# Molecular recognition at a helical face of an ECF-type sigma factor

A phenylalanine lies among leucines, valines and a methionine on the helices of this target, an RNA polymerase ECF-type sigma factor from Bacteroidota. Arginine and lysine side chains border these nonpolar residues.

Target sequence: MFCRPRCLSSRMDPLTYKKMILPIKDKLYRLAKMMLQTREEAEDALQDVLLKLWDNRQSLGAYRSVEALAMRMTKNQCLNRLKSPQYRRGPDAHGVEVGSGELPPDRSLEVHDSLRLMQRLVEALPPQQQLVVHLRNVEGYSYEEIEEITGMTVNAIRVNLSRARQHLKEQFSRIDNYENQ

Starting 71-residue minibinder: EEDEEDDLWWDFIALLYRLIVLFGEGKPSSAYSVIIKAAEAFLSGNFNPEEIKELAEILEKVLEEEEEEKQ

The two are predicted to dock like this:
């Protein structure tokens, strides 16, 4: 009851809103999941963004790309959540402790060890590099679209991608050397 | 030439990571098994450029098949 969305005073055609949002909803969720790490926090952030888009639906026609706006809003919502001193505890948002460098064997039994290693290598990137890799290589945005979403210059985007590539290459080279020796 | 091999390496990693993000938390499927095998092969660390191209083609085929099933 207390979490029920408040009725907004103005109404846009709900079908038009739905048609605009459905194609991008999964992209918004994936970005939130990458930034916040847990499904619950990503779903909460997505709900907040969708409510704000609905509340401002009459202004959306003024934007060149509602998708870029929605992605930017999602990034900002996630950044605001991450700035809270009480929020960031690694993958645990409810006080569940992560062991000293060893993760509990929960959903990891369903995810193969090789997939988890790949994920951990990307998750070890600095947050800005992770963000740019996600937007460029997972979602397929152009440099101009990433600039709209992040506020980064094209040069900064290129630098972050290059550094991410070099970092991952170094990590894989270290794994290769360890296993071959 | 050598920049081409580095670009091929990166394109493969980006594709593999994309597929892990899109399909890696789902229930077991033929796509999931192929993604696991590709990740295992890559982490063994002994690819030449032709093997990377072959794995990339397999992953692209998996992506196409998953998109057809979701029609």
């Amino acid at each position: 009851m207390f979490c029920r969305p408040r009725c907004l005073s103005s109404r846009m055609d709900p079908l038009t809103y739905k048609k605009m949002i459905l194609p991008i909803k999964d992209k918004l969720y994936r970005l939130a999941k990458m930034m916040l790490q847990t499904r619950e926090e990503a779903e909460d952030a997505l709900q907040d963004v969708l409510l704000k888009l609905w509340d401002n639906r009459q202004s959306l026609g003024a934007y060149r790309s509602v998708e870029a706006l929605a992605m930017r809003m999602t990034k900002n919502q996630c950044l605001n959540r991450l700035k809270s001193p009480q929020y960031r505890r690694g993958p645990d948002a409810h006080g569940v402790e992560v062991g000293s460098g060893e993760l509990p064997p929960d959903r990891s039994l369903e995810v193969h060890d090789s997939l988890r290693l790949m994920q951990r290598l990307v998750e070890a990137l600095p947050p800005q590099q992770q963000l740019v890799v996600h937007l460029r290589n997972v979602e397929g945005y152009s440099y101009e679209e990433i600039e709209e979403i992040t506020g980064m210059t094209v040069n900064a985007i290129r630098v972050n991608l290059s550094r991410a590539r070099q970092h991952l290459k170094e990590q894989f080279s270290r794994i290769d050397n360890y296993e071959n020796q | 030439e050598e920049d081409e091999e580095d670009d091929l390496w990166w394109d493969f990693i980006a594709l593999l990571y994309r597929l892990i993000v899109l399909f890696g938390e789902g229930k077991p499927s033929s796509a999931y098994s192929v993604i696991i095998k590709a990740a295992e092969a890559f982490l063994s660390g002994n690819f030449n450029p032709e093997e990377i191209k072959e794995l990339a083609e397999i992953l692209e085929k998996v992506l196409e098949e998953e998109e057809e099933e979701k029609q």

Binder helix 1 runs from the target's Arg165 past Phe172 and Met118 to Arg30, while helix 2 meets Leu115 and its neighbours. All structures and binding effects here are computed, and none has been tested by experiment. Each variant carries substitutions in the binder and is compared with the incumbent, the best design so far.

## 1. S30V + Y32K + E40K

These helix 2 substitutions leave predicted affinity about the same, and the starting design stays. Lys32 only grazes target Leu115, where tyrosine packed, while positions 30 and 40 make little or no contact either way. Binder Tyr17 adds target Val133. The ring at 32 appears dispensable.

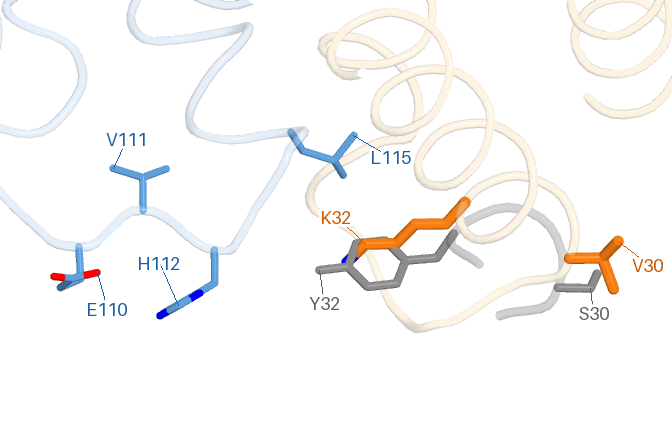
Y32K and S30V near target His112 and Leu115, with old side chains gray, new ones orange and target residues blue. Throughout, dashed lines are the polar contacts of just the one model drawn; the text goes by what most predictions agree on, which may be fewer bonds.

## 2. L22D + L43K + S44A

This variant scores far below the incumbent, and the model cannot place it reliably. Binder Leu43, on helix 2, had packed against target Ser114, Leu117, Met118 and Phe172, and Leu22, on helix 1, against Arg30. Burying lysine's charge is plausibly costly, though Asp22 may also contribute.

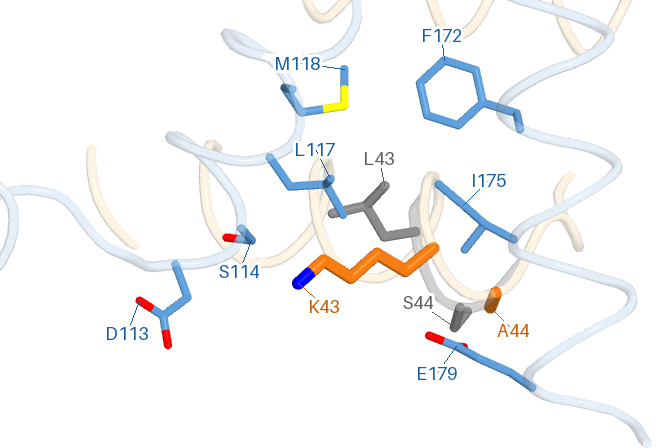
L43K and S44A, overlaid on the incumbent's pose, near target Leu117, Met118 and Phe172.

## 3. W10S + I36S

The pair brings a large predicted loss, with no dependable binding geometry. Binder Trp10, on helix 1, had covered target Arg165 and Leu168, and Ile36 had met Leu115. Small, polar serine probably replaces neither nonpolar surface.

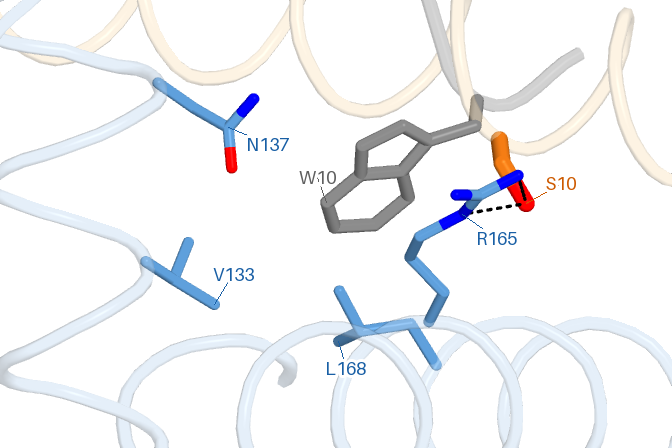
W10S near target Arg165 and Leu168.

## 4. L22D + E25D

Predicted affinity is much lower, and the arrangement of the complex becomes uncertain. The binder's loop residue Glu25 only brushed target Lys33 and Gln119, whereas Leu22 rested on Arg30. Both L22D variants fare badly, suggesting that Arg30 is better met by packing than by an opposite charge.

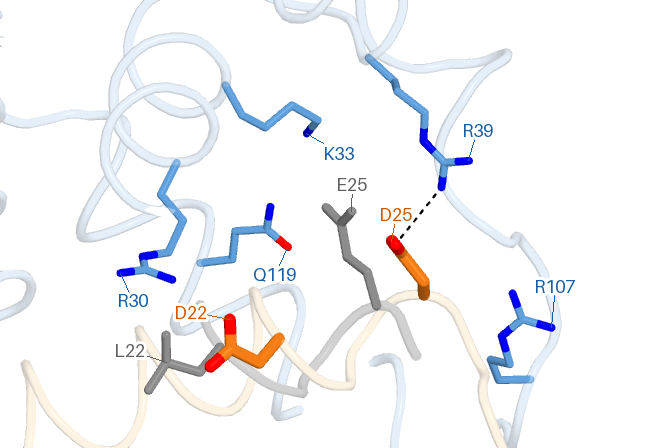
E25D and L22D near target Arg30, Lys33 and Gln119.

## 5. R18T + A39M

This variant is expected to be a weaker binder. Thr18, on helix 1, retains arginine's contact with target Val138 and adds a hydrogen bond to the Asn137 backbone. On helix 2, Met39 packs against target Ser114 as Leu43 loses that contact, so crowding may outweigh the new bond.

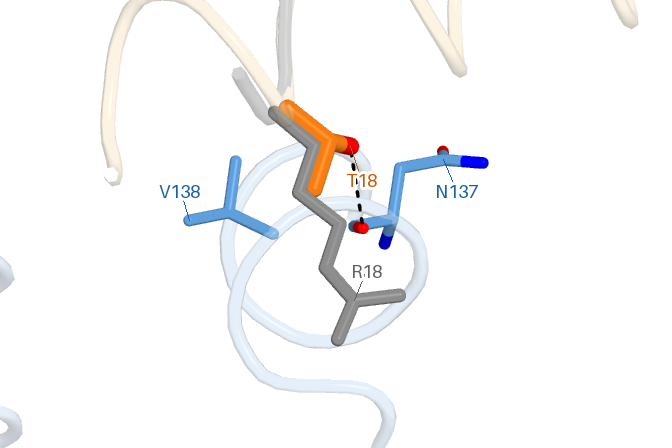
R18T beside target Asn137 and Val138.

## 6. I20V + E40N

The result is a predicted loss. Binder Ile20 fitted against target Leu115, Met118 and Gln119; valine, one carbon shorter, scarcely reaches them. Asn40 gains a hydrogen bond to target Ser114, but binder Asp6 loses its backbone bond to Arg165. Looser central packing is a likely cause.

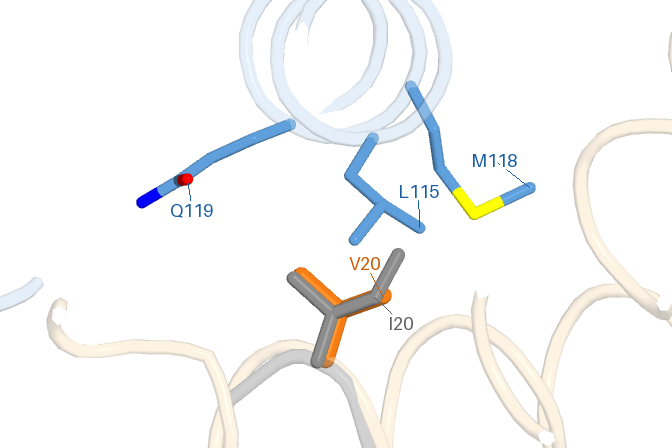
I20V beside target Leu115, Met118 and Gln119.

## 7. R18E + G45P

By the model, this variant is much less likely to bind, and its placement is unresolved. Glutamate reverses the charge of a side chain that lay against target Val138. Proline stiffens a binder loop that only skimmed target Asp176. Either could disturb the fit.

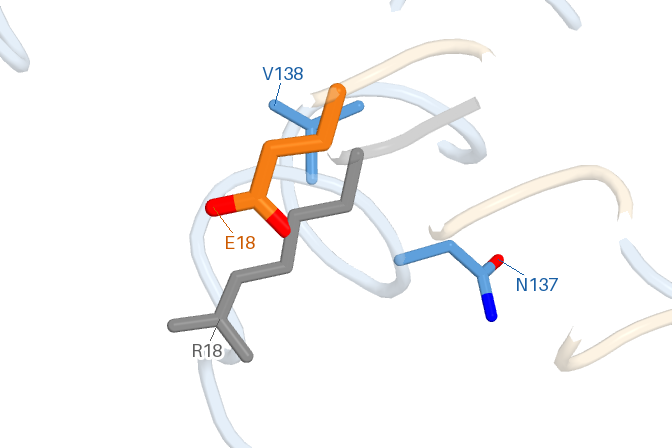
R18E near target Asn137 and Val138.

## 8. R18K + E25Q

Predicted affinity is higher, and this variant becomes the incumbent. Lys18 preserves the positive charge and the packing on target Val138. Gln25 removes a negative charge but has no consistent partner, and binder Tyr17 adds target Val133. These modest changes do not clearly explain the gain.

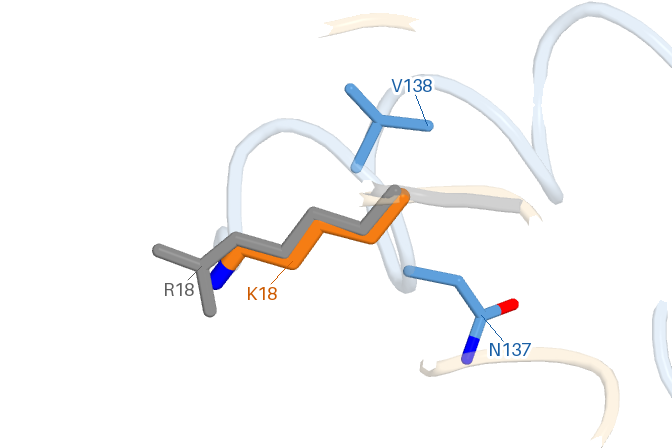
R18K beside target Asn137 and Val138.

## 9. D6Y + Y17F + I36A

The combination scores below the incumbent. Tyr6 forfeits aspartate's salt bridge to target Lys169 and its backbone hydrogen bond to Arg165. Phe17, lacking the hydroxyl, keeps target Val122 but trades Val133 and Val138 for Met118. Ala36 still meets Leu115, so the helix 1 losses seem likelier causes.

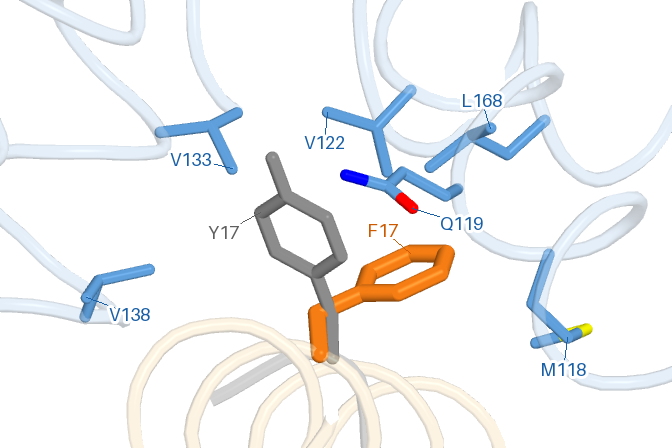
Y17F among target Met118, Val122, Val133 and Val138.

## 10. D6Q + I13L + K18G

These helix 1 substitutions give a large predicted loss and no trustworthy model of the complex. Glutamine removes the charge paired with target Lys169, leucine reshapes the side chain facing Phe172, and glycine leaves none for Val138. Glycine may also destabilize the helix.

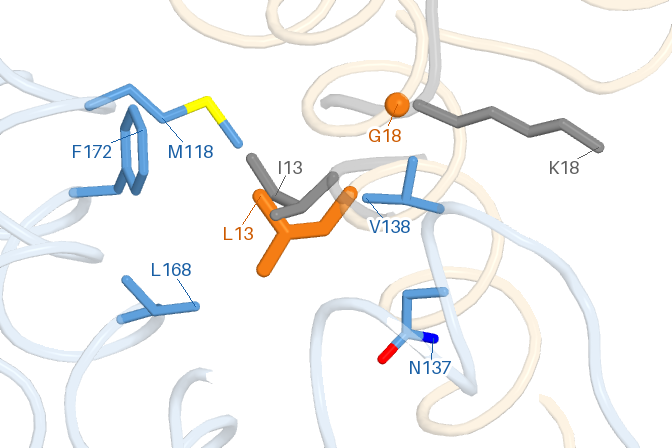
I13L and K18G near target Phe172 and Val138.

## 11. D3T + K18Y

A much weaker binder is expected, with no clear docking position. Binder Asp3, at the start of helix 1, was only marginally near target Arg165. Suspicion therefore falls on Tyr18, whose rigid, neutral ring may fit poorly where flexible lysine lay against Val138.

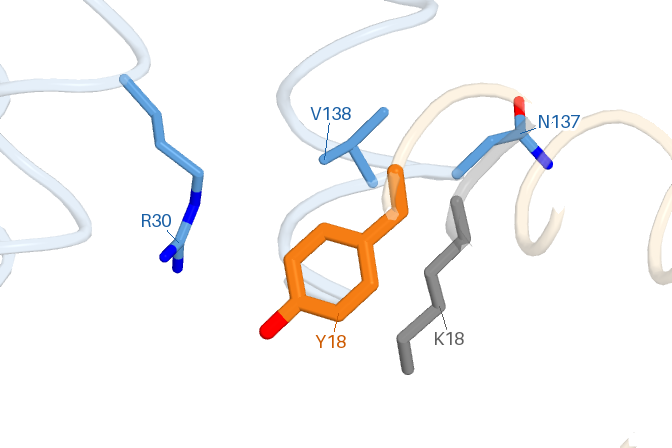
K18Y near target Arg30, Asn137 and Val138.

## 12. I35L + A39N

With these helix 2 substitutions, predicted affinity is far lower. Leu35 strengthens a faint contact with target Leu115, and Asn39 packs against Val111 and hydrogen-bonds to Ser114, which alanine simply touched. However, the binder shifts, with Tyr32 and Ile36 leaving Leu115 and Tyr32 losing its bond to His112. The new contacts apparently displace better ones.

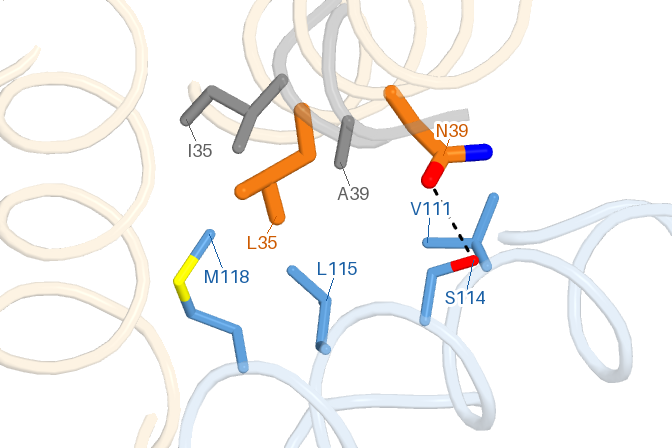
A39N and I35L near target Val111, Ser114 and Leu115.

## 13. A14V + Y32R + E40D

This variant scores above the incumbent and replaces it. Val14 offers a larger nonpolar group to target Asn137, and Asp40 hydrogen-bonds to Ser114, which glutamate hardly touched. Arg32 gives up tyrosine's hold on target His112 and most of its Leu115 contact, and Tyr17 loses Val133. No substitution can be credited alone.

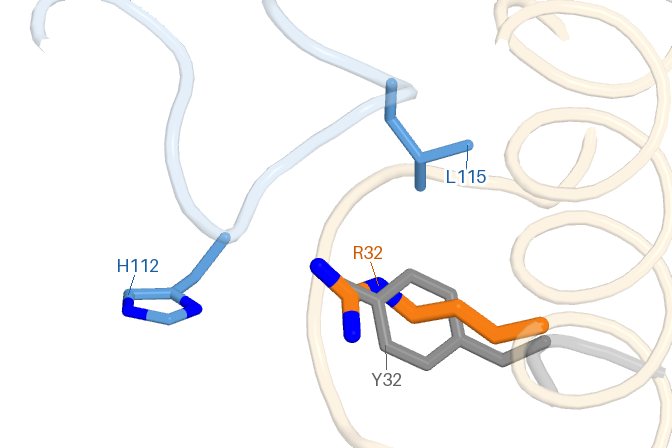
Y32R near target His112 and Leu115.

## 14. W9M + Q25M + I36F

By the model, binding is less likely. Met9 loses tryptophan's packing on target Leu168, Lys169 and Phe172. Met25 drops the hydrogen bond that glutamine makes to Gln119 in the incumbent, and Asp6 loses its bond to Arg165. Phe36 extends from target Leu115 to His112 and Ser114, seemingly too little compensation.

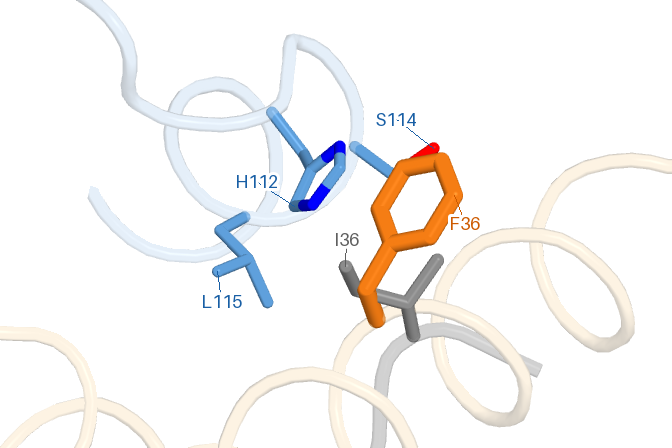
I36F beside target His112, Ser114 and Leu115.

## 15. I20K + L43E

The predicted loss is large, and no credible binding mode emerges. Both substitutions put charges where nonpolar side chains met target Met118, with Ile20 also covering Leu115 and Leu43 covering Leu117 and Phe172. Neither sign of charge has fared well at 43, consistent with the cost of stripping water from an ion.

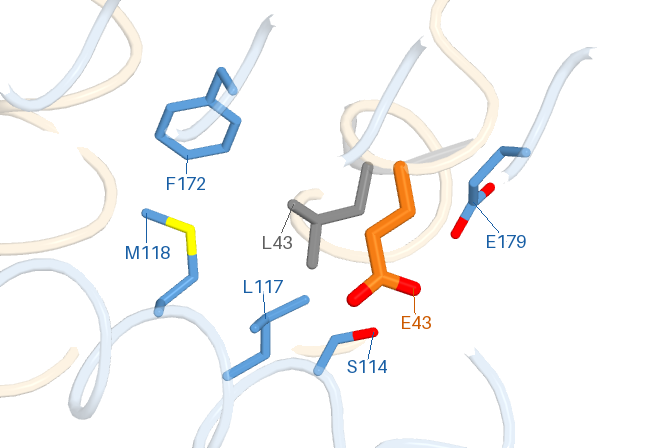
L43E, overlaid on the incumbent's pose, near target Leu117, Met118 and Phe172.

## 16. V14I + R32Y

This pair scores well below the incumbent. Ile14 still meets target Asn137 and Tyr32 regains Leu115, but the binder moves and Asp6 loses its bond to Arg165. Since earlier incumbents accommodated Tyr32, the extra bulk at 14, or the combination, may be responsible.

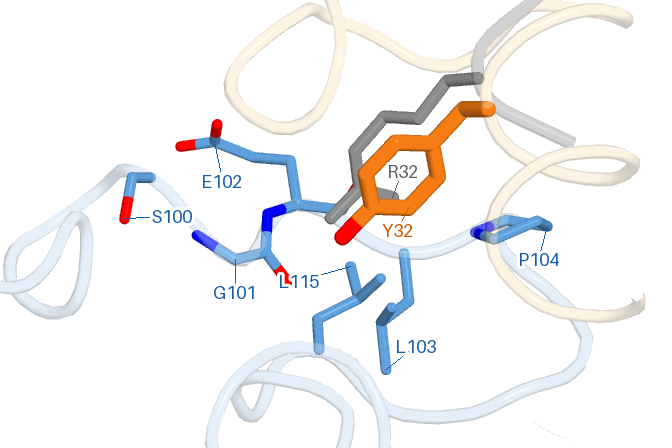
R32Y near target Leu103, Pro104 and Leu115.

## 17. R32W + A39Q + L43H

Predicted affinity is much lower. Trp32 reaches target Glu102, Leu103, Pro104 and Val111, while Gln39 hydrogen-bonds to the Glu110 backbone and Ser114. His43 also bonds to Ser114 but abandons Leu117, Met118 and Phe172. As the binder shifts, Asp6, Leu22 and Ile36 lose contacts too. Peripheral gains seem a poor exchange for central packing.

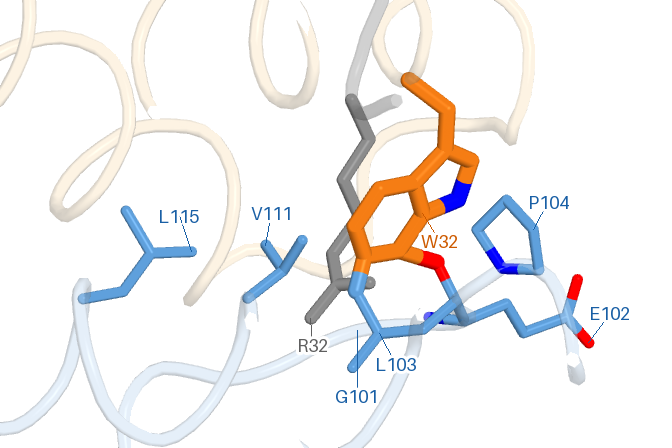
R32W near target Glu102, Leu103, Pro104 and Val111.

## 18. I13F + S44A

The pair gives a predicted gain and becomes the incumbent. Where isoleucine touched target Phe172, Phe13 packs against Met118, Val122 and Leu168. Position 44 has no lasting contact before or after, so better filling of this nonpolar patch is the likely explanation, although alanine may help stabilize helix 2.

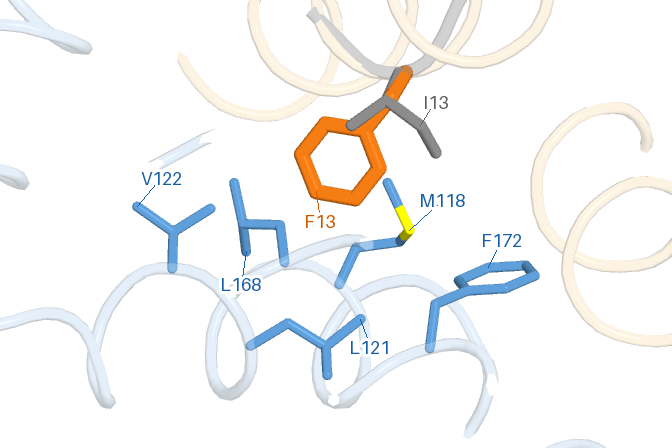
I13F among target Met118, Val122, Leu168 and Phe172.

## What the predictions favor

The best design overall carries I13F + A14V + R18K + E25Q + Y32R + E40D + S44A. Its predicted affinity is far higher than the starting design's, and its interface is modelled with confidence.

Final sequence: EEDEEDDLWWDFFVLLYKLIVLFGQGKPSSARSVIIKAADAFLAGNFNPEEIKELAEILEKVLEEEEEEKQ

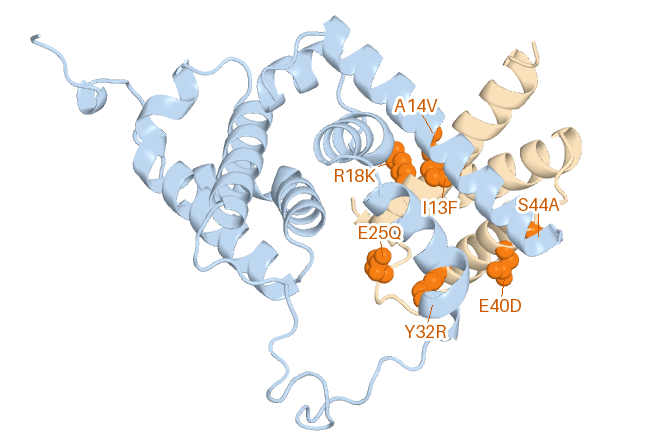
The final complex, with the target pale blue, the binder pale orange and side chains that differ from the start as orange spheres.

Because substitutions came in groups, individual preferences are inferences. The predictions favor a nonpolar centre: binder aromatics Trp9, Trp10, Phe13 and Tyr17 over target Val122, Leu168 and Phe172, with aliphatic Ile20, Ile36 and Leu43 around Leu115 and Met118.

At the rim, they favor an acidic residue at binder position 6 for target Lys169, valine at 14 against Asn137, a long, positive side chain at 18 beside Val138, and leucine at 22 against Arg30. Gln25 and Asp40 supply hydrogen bonds to target Gln119 and Ser114.

The changes to avoid are polar or charged side chains at binder positions 20 and 43, smaller replacements for the tryptophans, and anything larger than alanine at 39. Extra edge contacts bring no predicted benefit when they come with a shift that breaks established packing.